# Substitutions at a minibinder interface with a DUF2158 domain-containing protein

The target is a DUF2158 domain-containing protein from Gammaproteobacteria.

Target sequence: MIEIGRIGLIESGDEIGCQVKVVNDSENTDGFLILTGKNLRDPKVEAFDGWVENEKELSGYFEESKWVIKWL

Starting minibinder: MSVEMLIRLLVKLAERGIEKFEEGNYKKAEAIFLLMVIMLYRNGFAETPHPRSDEEAARGLLDFFERHVEDPEDRRKLERAARLWLEIRRAQ

Computed backbone of the complex, before any changes:
Amino acid sequence: MIEIGRIGLIESGDEIGCQVKVVNDSENTDGFLILTGKNLRDPKVEAFDGWVENEKELSGYFEESKWVIKWL
Amino acid sequence: MSVEMLIRLLVKLAERGIEKFEEGNYKKAEAIFLLMVIMLYRNGFAETPHPRSDEEAARGLLDFFERHVEDPEDRRKLERAARLWLEIRRAQ
Repeated sequence: MIEIGRIGLIESGDEIGCQVKVVNDSENTDGFLILTGKNLRDPKVEAFDGWVENEKELSGYFEESKWVIKWL
Repeated sequence: MSVEMLIRLLVKLAERGIEKFEEGNYKKAEAIFLLMVIMLYRNGFAETPHPRSDEEAARGLLDFFERHVEDPEDRRKLERAARLWLEIRRAQ
């Protein structure tokens, strides 16, 4: 289950050991941002952006990444 | 992120951004096109960690498309998105 707005720990799959956070970005891009990085609470730590159009694609993105997430 | 996954995401962003541009929603079009630049740079597919200007950013996108995008329909769509973004930026 994807917890939009919460930071999670990637326990398995692509980028294992990184954190992930999904941000509803409908006001700007009409989609969702998928942020990954070593420490998402620290803006000085490098992070990567992904994007999907809707919740169905969000689920697909997590499946394609093979993610098992522990929501913090 | 793989090059193939990046290309798929960029094509979707270009399509949505062009749709917003054609509707006259330049604020959202600009935001969507800016994501294309951000994704290119943050996923390590540009020569520098940050673009030094809007012109450099658009060039970075165009260079990536020339090197990696084989489908001519996709390439034309992506190139249009990069050029429209620069138009929006220059009008501000």

Every structure and outcome below is computed by a prediction model; none has been tested at the bench.

## 1. Leu13 to Glu and Arg42 to Phe

Variant Leu13 to Glu plus Arg42 to Phe: predicted target affinity versus the baseline is far lower. The starting design remains the baseline. In it, the binder's Leu13, on helix 1, packs against the target's Trp51, while Arg42, on helix 2, forms a salt bridge with the target's Asp49. With both replaced, the model no longer settles on a reliable placement. A likely reason is that the pair gives up a nonpolar contact and a charge pairing together, though the result can't be divided between them.

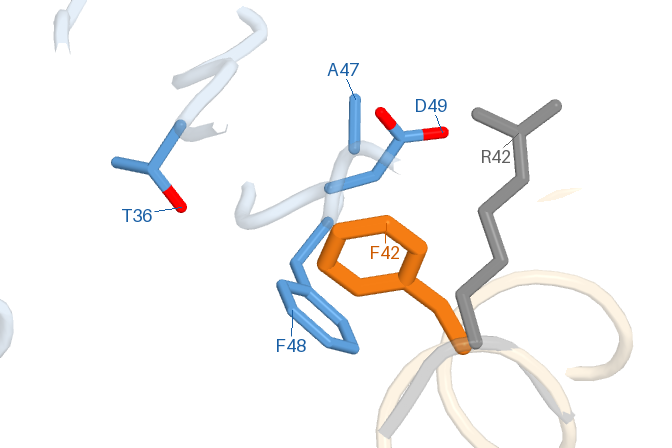
Arg42 to Phe on the binder, laid onto the earlier design's pose, near target residues Ala47, Phe48 and Asp49 (old side chain gray, new one orange, target residues blue). The close-ups each come from a single predicted structure, whose polar contacts are dashed; the description keeps to bonds found in a majority of the models.

## 2. Leu9 to Gln and Lys20 to Arg

With Leu9 to Gln and Lys20 to Arg installed, the binder is predicted to prove superior, and this variant becomes the baseline. Both positions are on helix 1. Leu9 only grazes the target's Trp51 and Tyr61; Gln9 packs on Trp51 and its side chain hydrogen-bonds to that residue's backbone. Arg20 keeps the salt bridge that Lys20 made with the target's Asp30. Elsewhere, the binder's Met5 gains packing on Glu64, and Met39 on Asp49 and Gly50. The new polar contact at position 9 may help, but the two substitutions are not tested apart.

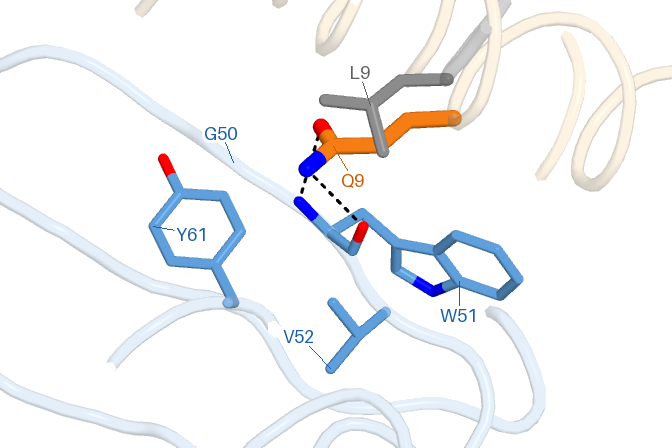
Leu9 to Gln on the binder, near target residues Gly50, Trp51 and Tyr61.

## 3. Leu35 to Asp and Pro72 to Glu

The verdict on Leu35 to Asp with Pro72 to Glu is strongly reduced predicted binding, so the baseline stays. Leu35, on helix 2, packs against the target's Thr29, Leu33 and Trp51. Pro72, on helix 4, has no steady contact with the target. The variant yields no dependable pose. Placing a charged side chain where a nonpolar one was buried against Leu33 and Trp51 is a plausible cause, although Pro72 to Glu can't be excluded as a contributor.

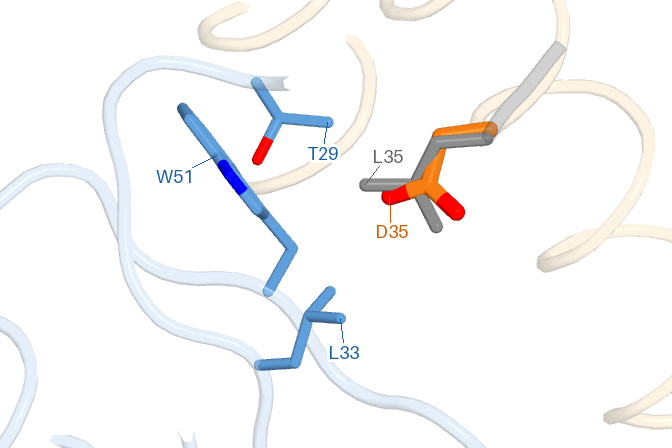
Leu35 to Asp on the binder, near target residues Thr29, Leu33 and Trp51.

## 4. Leu13 to Phe and Met39 to Arg

Variant Leu13 to Phe plus Met39 to Arg: predicted target affinity versus the baseline is far lower, and the baseline is unchanged. Leu13 packs on the target's Trp51 from helix 1; Met39, on helix 2, packs on Asp49, Gly50 and Trp51. Neither new side chain can be placed with confidence. Phe is still nonpolar but larger than Leu, so a poor fit in the space beside Trp51 is possible. The loss of Met39 may matter just as much.

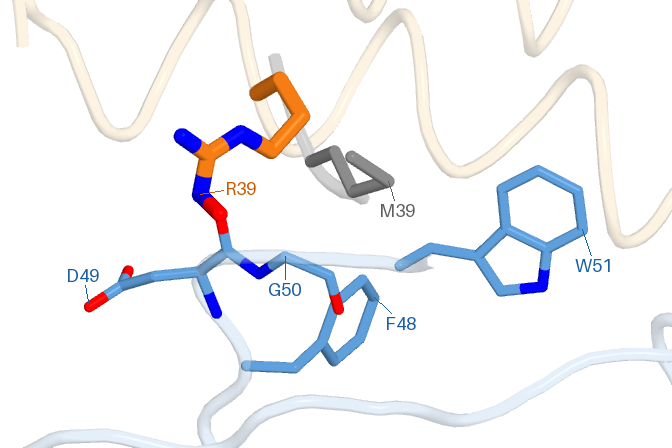
Met39 to Arg on the binder, near target residues Phe48, Asp49, Gly50 and Trp51.

## 5. Ala31 to Gly and Leu35 to Trp

With Ala31 to Gly and Leu35 to Trp installed, the binder is predicted to prove far inferior. The baseline carries on. Both residues sit on helix 2, with Ala31 packing on the target's Asn28 and Leu35 on Thr29, Leu33 and Trp51. The modelled complex loses its reliable pose. Trp is much bulkier than Leu and may not fit the same space, while Gly removes the small side chain that touched Asn28; the variant doesn't show which change weighs more.

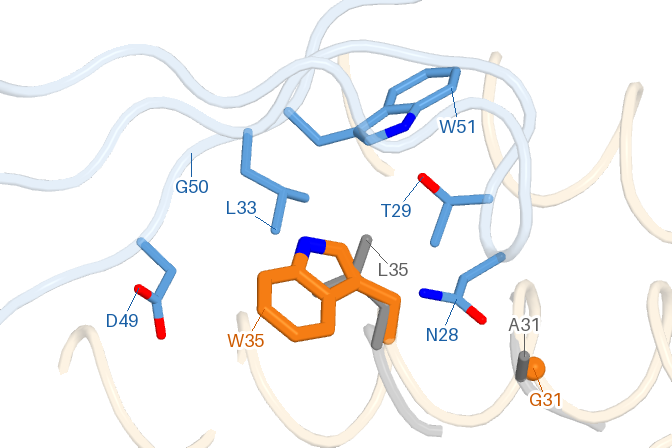
Ala31 to Gly and Leu35 to Trp on the binder, near target residues Asn28, Thr29, Leu33 and Trp51.

## 6. Met1 to Ile and Lys28 to His

The verdict on Met1 to Ile with Lys28 to His is much weaker predicted binding, and the baseline holds. Met1, in the loop before helix 1, makes only light contact with the target, and Ile1 does too. Lys28, on helix 2, packs on the target's Asn28 and Asp30 and forms a salt bridge with Asp30. His28 instead hydrogen-bonds to the backbone of the target's Glu27. The binder's Arg16 also gains a hydrogen bond to the backbone of Asp30, without rescuing the variant. Histidine is often uncharged near neutral pH, so it is probably a weaker partner for Asp30.

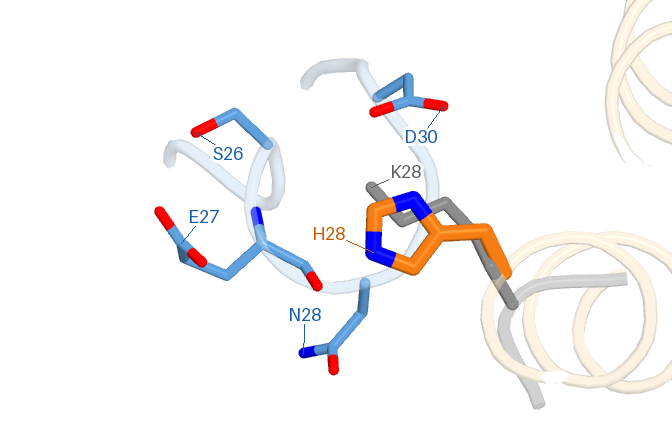
Lys28 to His on the binder, near target residues Glu27, Asn28 and Asp30.

## 7. Gln9 to Met and Glu15 to Asp

Variant Gln9 to Met plus Glu15 to Asp: predicted target affinity versus the baseline is similar, so the baseline is kept. Both positions are on helix 1. Met9 loses the hydrogen bond to the backbone of the target's Trp51 but packs on Gly50, Trp51 and Tyr61. The binder's residue 15 has no steady target contact as either Glu or Asp. Broader nonpolar packing may roughly make up for the missing hydrogen bond.

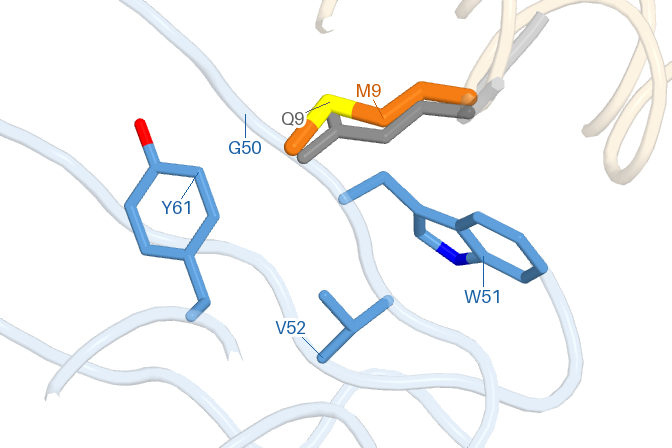
Gln9 to Met on the binder, near target residues Gly50, Trp51 and Tyr61.

## 8. Arg8 to Val and Arg16 to Ile

With Arg8 to Val and Arg16 to Ile installed, the binder is predicted to prove far inferior, leaving the baseline in place. On helix 1, Arg8 forms a salt bridge with the target's Glu64, and Arg16 one with Glu53. Val8 has no steady contact. Ile16 packs on Trp51 and Glu53 but can't pair with the acid's charge. Losing two charge pairings at once is the probable cause.

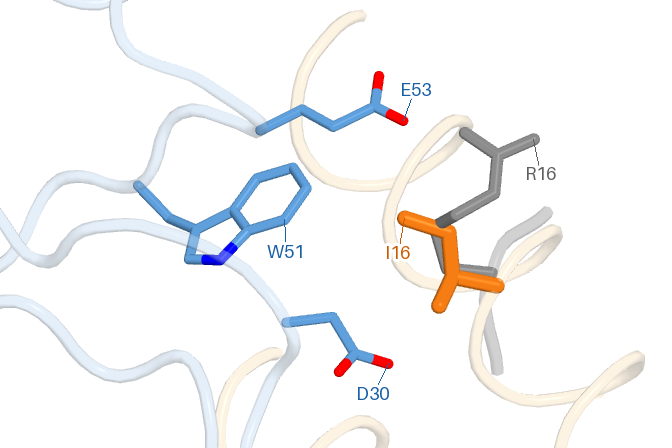
Arg16 to Ile on the binder, near target residues Asp30, Trp51 and Glu53.

## 9. Asn25 to Asp and Ile32 to Lys

The verdict on Asn25 to Asp with Ile32 to Lys is improved predicted binding, and the variant becomes the new baseline. Residue 25, in the loop before helix 2, has no steady target contact before or after. On helix 2, Ile32 packs on the target's Thr29; Lys32 retains that packing, also packs on Asp30 and adds a salt bridge with it. On helix 1, Lys12 gains a salt bridge with Glu53 and Arg16 packs on the same residue. The added pairing of opposite charges at Asp30 may explain the gain, though the part played by Asp25 is untested.

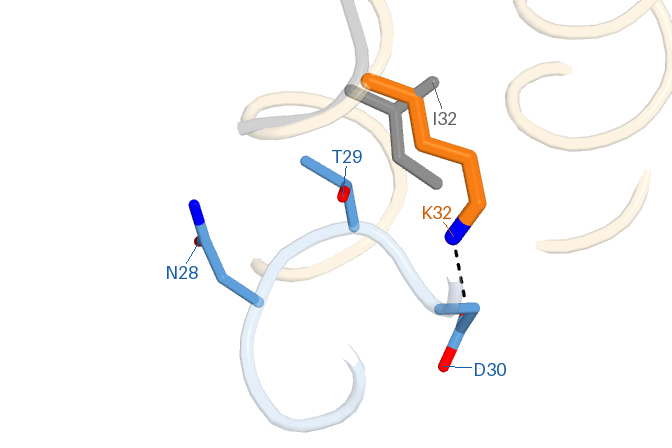
Ile32 to Lys on the binder, near target residues Asn28, Thr29 and Asp30.

## 10. Met39 to Lys and Asn43 to His

Variant Met39 to Lys plus Asn43 to His: predicted target affinity versus the baseline is far lower. The baseline doesn't move. Both residues are on helix 2. Met39 packs on the target's Asp49, Gly50 and Trp51, whereas Lys39 merely skims them. Asn43's side chain hydrogen-bonds to the backbone of Asp49; His43 has no steady contact. The binder's Gln9 also loses its packing on Trp51. This combined loss of contact fits the outcome.

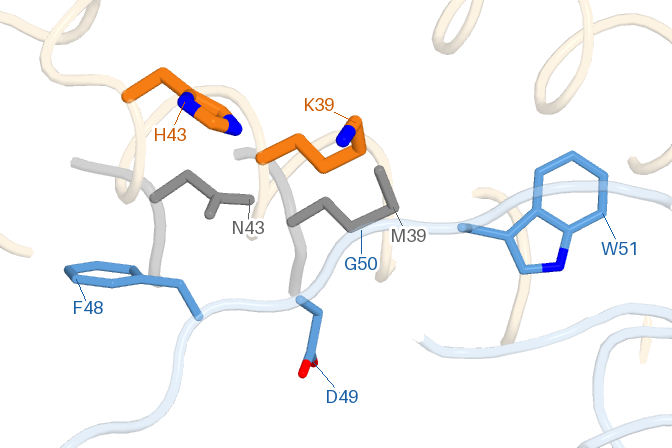
Met39 to Lys and Asn43 to His on the binder, near target residues Phe48, Asp49, Gly50 and Trp51.

## 11. Lys12 to Val and Leu13 to Val

With Lys12 to Val and Leu13 to Val installed, the binder is predicted to prove far inferior, and the baseline stands. These neighbors on helix 1 both pack on the target's Trp51, and Lys12 also forms salt bridges with Glu53 and Glu57. The variant has no trustworthy pose. Val12 can't pair with either acid, and Val13 is smaller than Leu, so both changes could contribute.

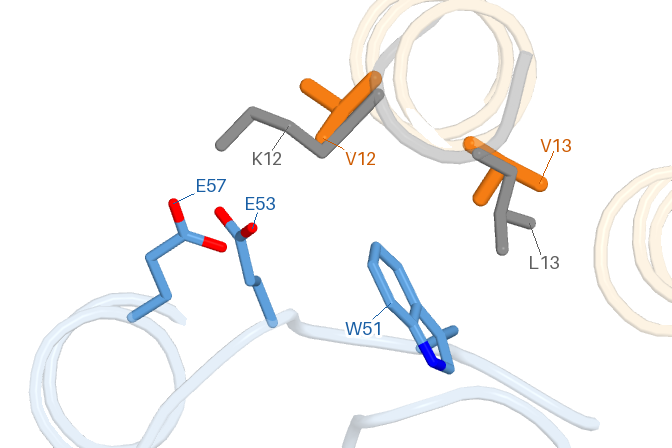
Lys12 to Val and Leu13 to Val on the binder, near target residues Trp51, Glu53 and Glu57.

## 12. Met5 to Leu and Ala31 to Ile

The verdict on Met5 to Leu with Ala31 to Ile is sharply reduced predicted binding; the baseline is retained. On helix 1, Leu5 packs on the target's Tyr61 and Glu64 just as Met5 does. On helix 2, Ala31 packs on Asn28, but Ile31 packs on Thr29 instead. Several nonpolar contacts appear, including Leu35 and Ile38 on Phe48, yet Gln9 loses both its hydrogen bond and its packing at Trp51. The bulk of Ile31 may disturb the fit, but the contacts alone don't settle it.

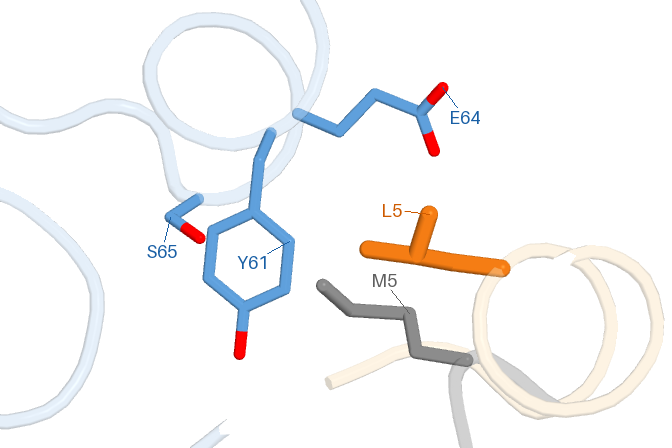
Met5 to Leu on the binder, near target residues Tyr61 and Glu64.

## 13. Gln9 to Phe and Arg16 to Asn

Variant Gln9 to Phe plus Arg16 to Asn: predicted target affinity versus the baseline is far lower, so nothing is carried forward. Both sit on helix 1. Phe9 packs on the target's Gly50, Trp51 and Tyr61 but lacks Gln9's hydrogen bond to the Trp51 backbone. Asn16 hydrogen-bonds to Glu53 where Arg16 forms a salt bridge, and Lys12's salt bridge with Glu53 disappears too. Weaker charge pairing around Glu53 is a reasonable explanation.

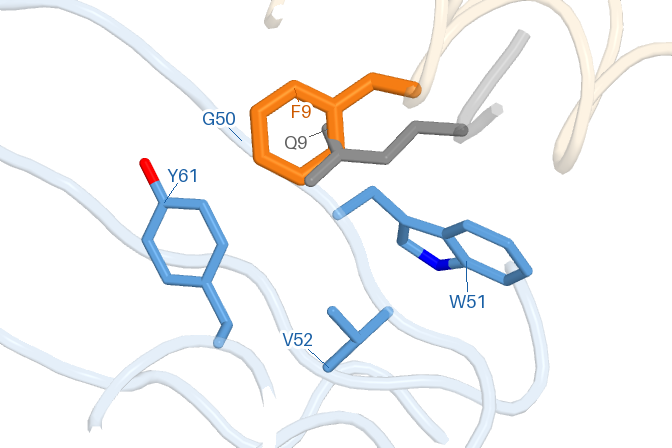
Gln9 to Phe on the binder, near target residues Gly50, Trp51 and Tyr61.

## 14. Leu6 to Met and Lys27 to Glu

With Leu6 to Met and Lys27 to Glu installed, the binder is predicted to prove superior, and it becomes the baseline. Residue 6, on helix 1, and residue 27, on helix 2, have no steady target contact before or after. Other contacts shift: Met1 packs on the target's Gly50 and Tyr61, and Gln9 adds Gly50, while Met39 loses its packing on Gly50 and Trp51. These changes don't clearly explain the improvement.

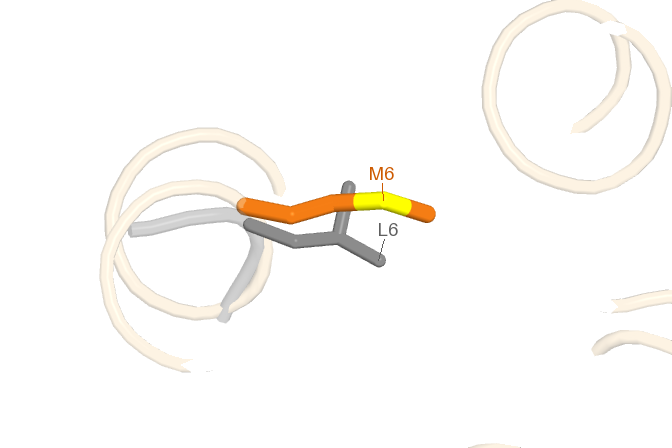
Leu6 to Met on the binder, with no target residue close enough to be drawn.

## 15. Gln9 to Asn and Arg16 to Gln

The verdict on Gln9 to Asn with Arg16 to Gln is far weaker predicted binding, and the baseline persists. On helix 1, Asn9 preserves the hydrogen bond to the target's Trp51 backbone and the packing on Trp51, but not the packing on Gly50. Gln16 hydrogen-bonds to Glu53 in place of Arg16's salt bridge. Lys28 also loses its hydrogen bond to the Ser26 backbone. The uncharged Gln16 is probably a poorer match for Glu53, though the shorter Asn9 may contribute.

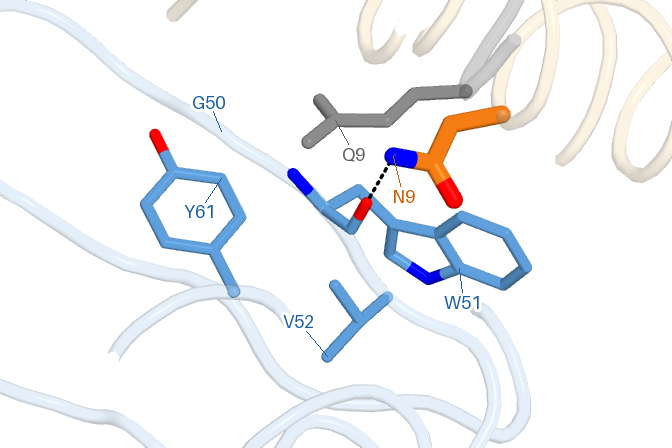
Gln9 to Asn on the binder, near target residues Gly50, Trp51 and Tyr61.

## 16. Arg8 to His and Ile38 to Leu

Variant Arg8 to His plus Ile38 to Leu: predicted target affinity versus the baseline is far lower, and the baseline continues. On helix 1, Arg8 forms a salt bridge with the target's Glu64; His8 just brushes Glu57. On helix 2, Ile38's slight contact with Asp49 vanishes with Leu38. Gln9 and Met1 also lose their packing on Gly50. The missing charge pairing at Glu64 is the clearest candidate cause.

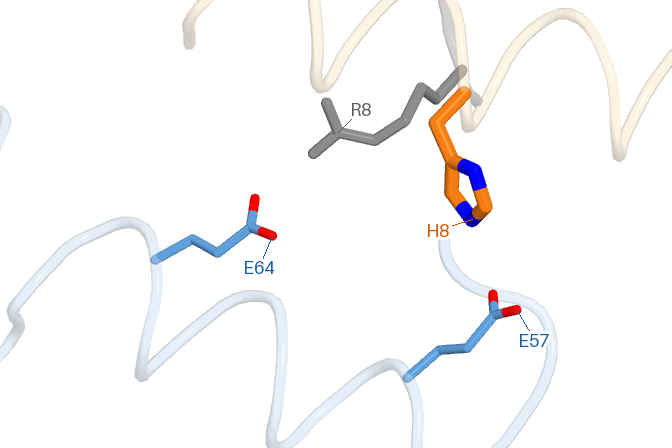
Arg8 to His on the binder, near target residues Glu57 and Glu64.

## 17. Arg16 to Met and Arg42 to Asp

With Arg16 to Met and Arg42 to Asp installed, the binder is predicted to prove far inferior; the baseline remains. Arg16, on helix 1, packs on and forms a salt bridge with the target's Glu53. Met16 packs on Glu53 and Trp51 but has no charge to offer. Arg42, on helix 2, packs on Asp49, and Asp42 puts a second negative charge near that acid. Lost attraction at one site and repulsion at the other would both be expected to hurt.

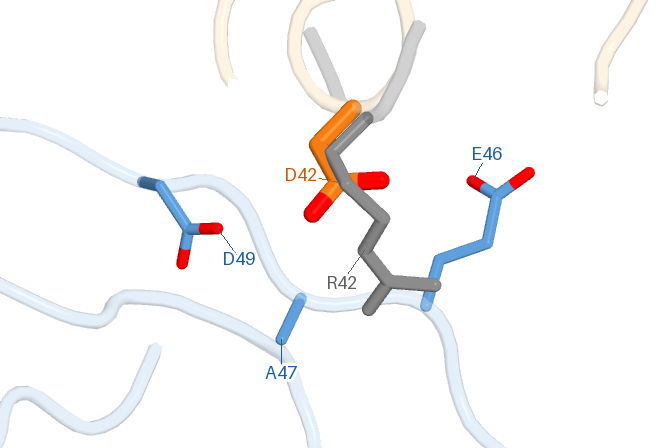
Arg42 to Asp on the binder, near target residues Glu46, Ala47 and Asp49.

## 18. Leu13 to Arg and Ile38 to Phe

The verdict on Leu13 to Arg with Ile38 to Phe is heavily reduced predicted binding, and the baseline is unchanged. Leu13 packs on the target's Trp51 from helix 1, while Ile38, on helix 2, has only a faint contact with Asp49. The variant gives no pose worth relying on. Replacing nonpolar Leu13 with a charged side chain probably disrupts the packing at Trp51, but Phe38 could also be involved.

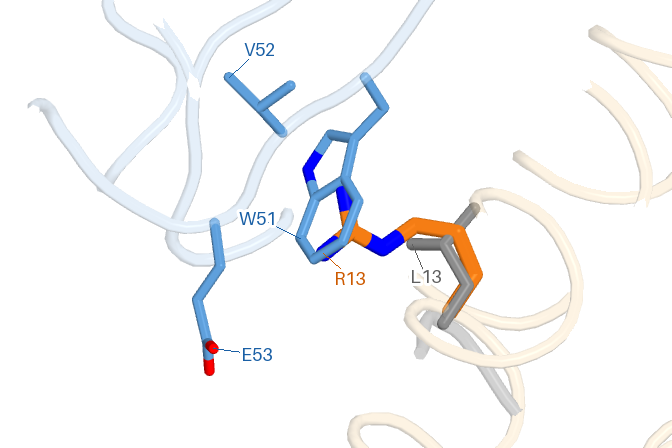
Leu13 to Arg on the binder, laid onto the earlier design's pose, near target residues Trp51, Val52 and Glu53.

## The final design

The best design overall is the variant from trial 14, which is predicted to bind far better than the start. It carries Leu6 to Met, Leu9 to Gln, Lys20 to Arg, Asn25 to Asp, Lys27 to Glu and Ile32 to Lys.

Final design: MSVEMMIRQLVKLAERGIERFEEGDYEKAEAKFLLMVIMLYRNGFAETPHPRSDEEAARGLLDFFERHVEDPEDRRKLERAARLWLEIRRAQ

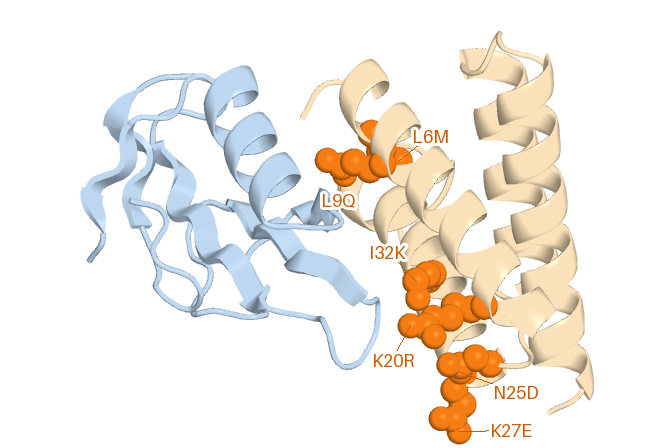
The whole final complex, with the target pale blue, the binder pale orange and the side chains that differ from the start shown as orange spheres.

## What this target wants from a binder

The predictions favor a nonpolar center ringed by positive charge. Leu13 and Leu35 pack on the target's Trp51, and Leu35 also reaches Thr29 and Leu33. Glu, Phe, Val and Arg at position 13, and Asp and Trp at position 35, all came with large predicted losses. Leucine is the safest choice at both, although every one of those variants carried a second substitution.

Around that center, the target's acids favor basic partners: Arg8 for Glu64, Lys12 for Glu53 and Glu57, Arg16 for Glu53, and Arg20, Lys28 and Lys32 for Asp30. At position 16, Ile, Asn, Gln and Met all appeared in much weaker variants, so neither packing nor a hydrogen bond seems a full substitute for charge. Arg42 suits Asp49 better than an acid is likely to.

Position 9 is more tolerant. Gln accompanies a predicted gain and Met a draw, while the failures of Phe and Asn are clouded by simultaneous changes at Arg16. On helix 2, keeping Ala31 small and retaining Asn43, which hydrogen-bonds to the Asp49 backbone, are sensible but less certain choices.

What to avoid, then, is charge against Trp51, extra bulk at positions 13 and 35, and the loss of basic side chains facing the acids. Residues away from the interface deserve attention too: Leu6 to Met with Lys27 to Glu improves the prediction without either residue steadily touching the target.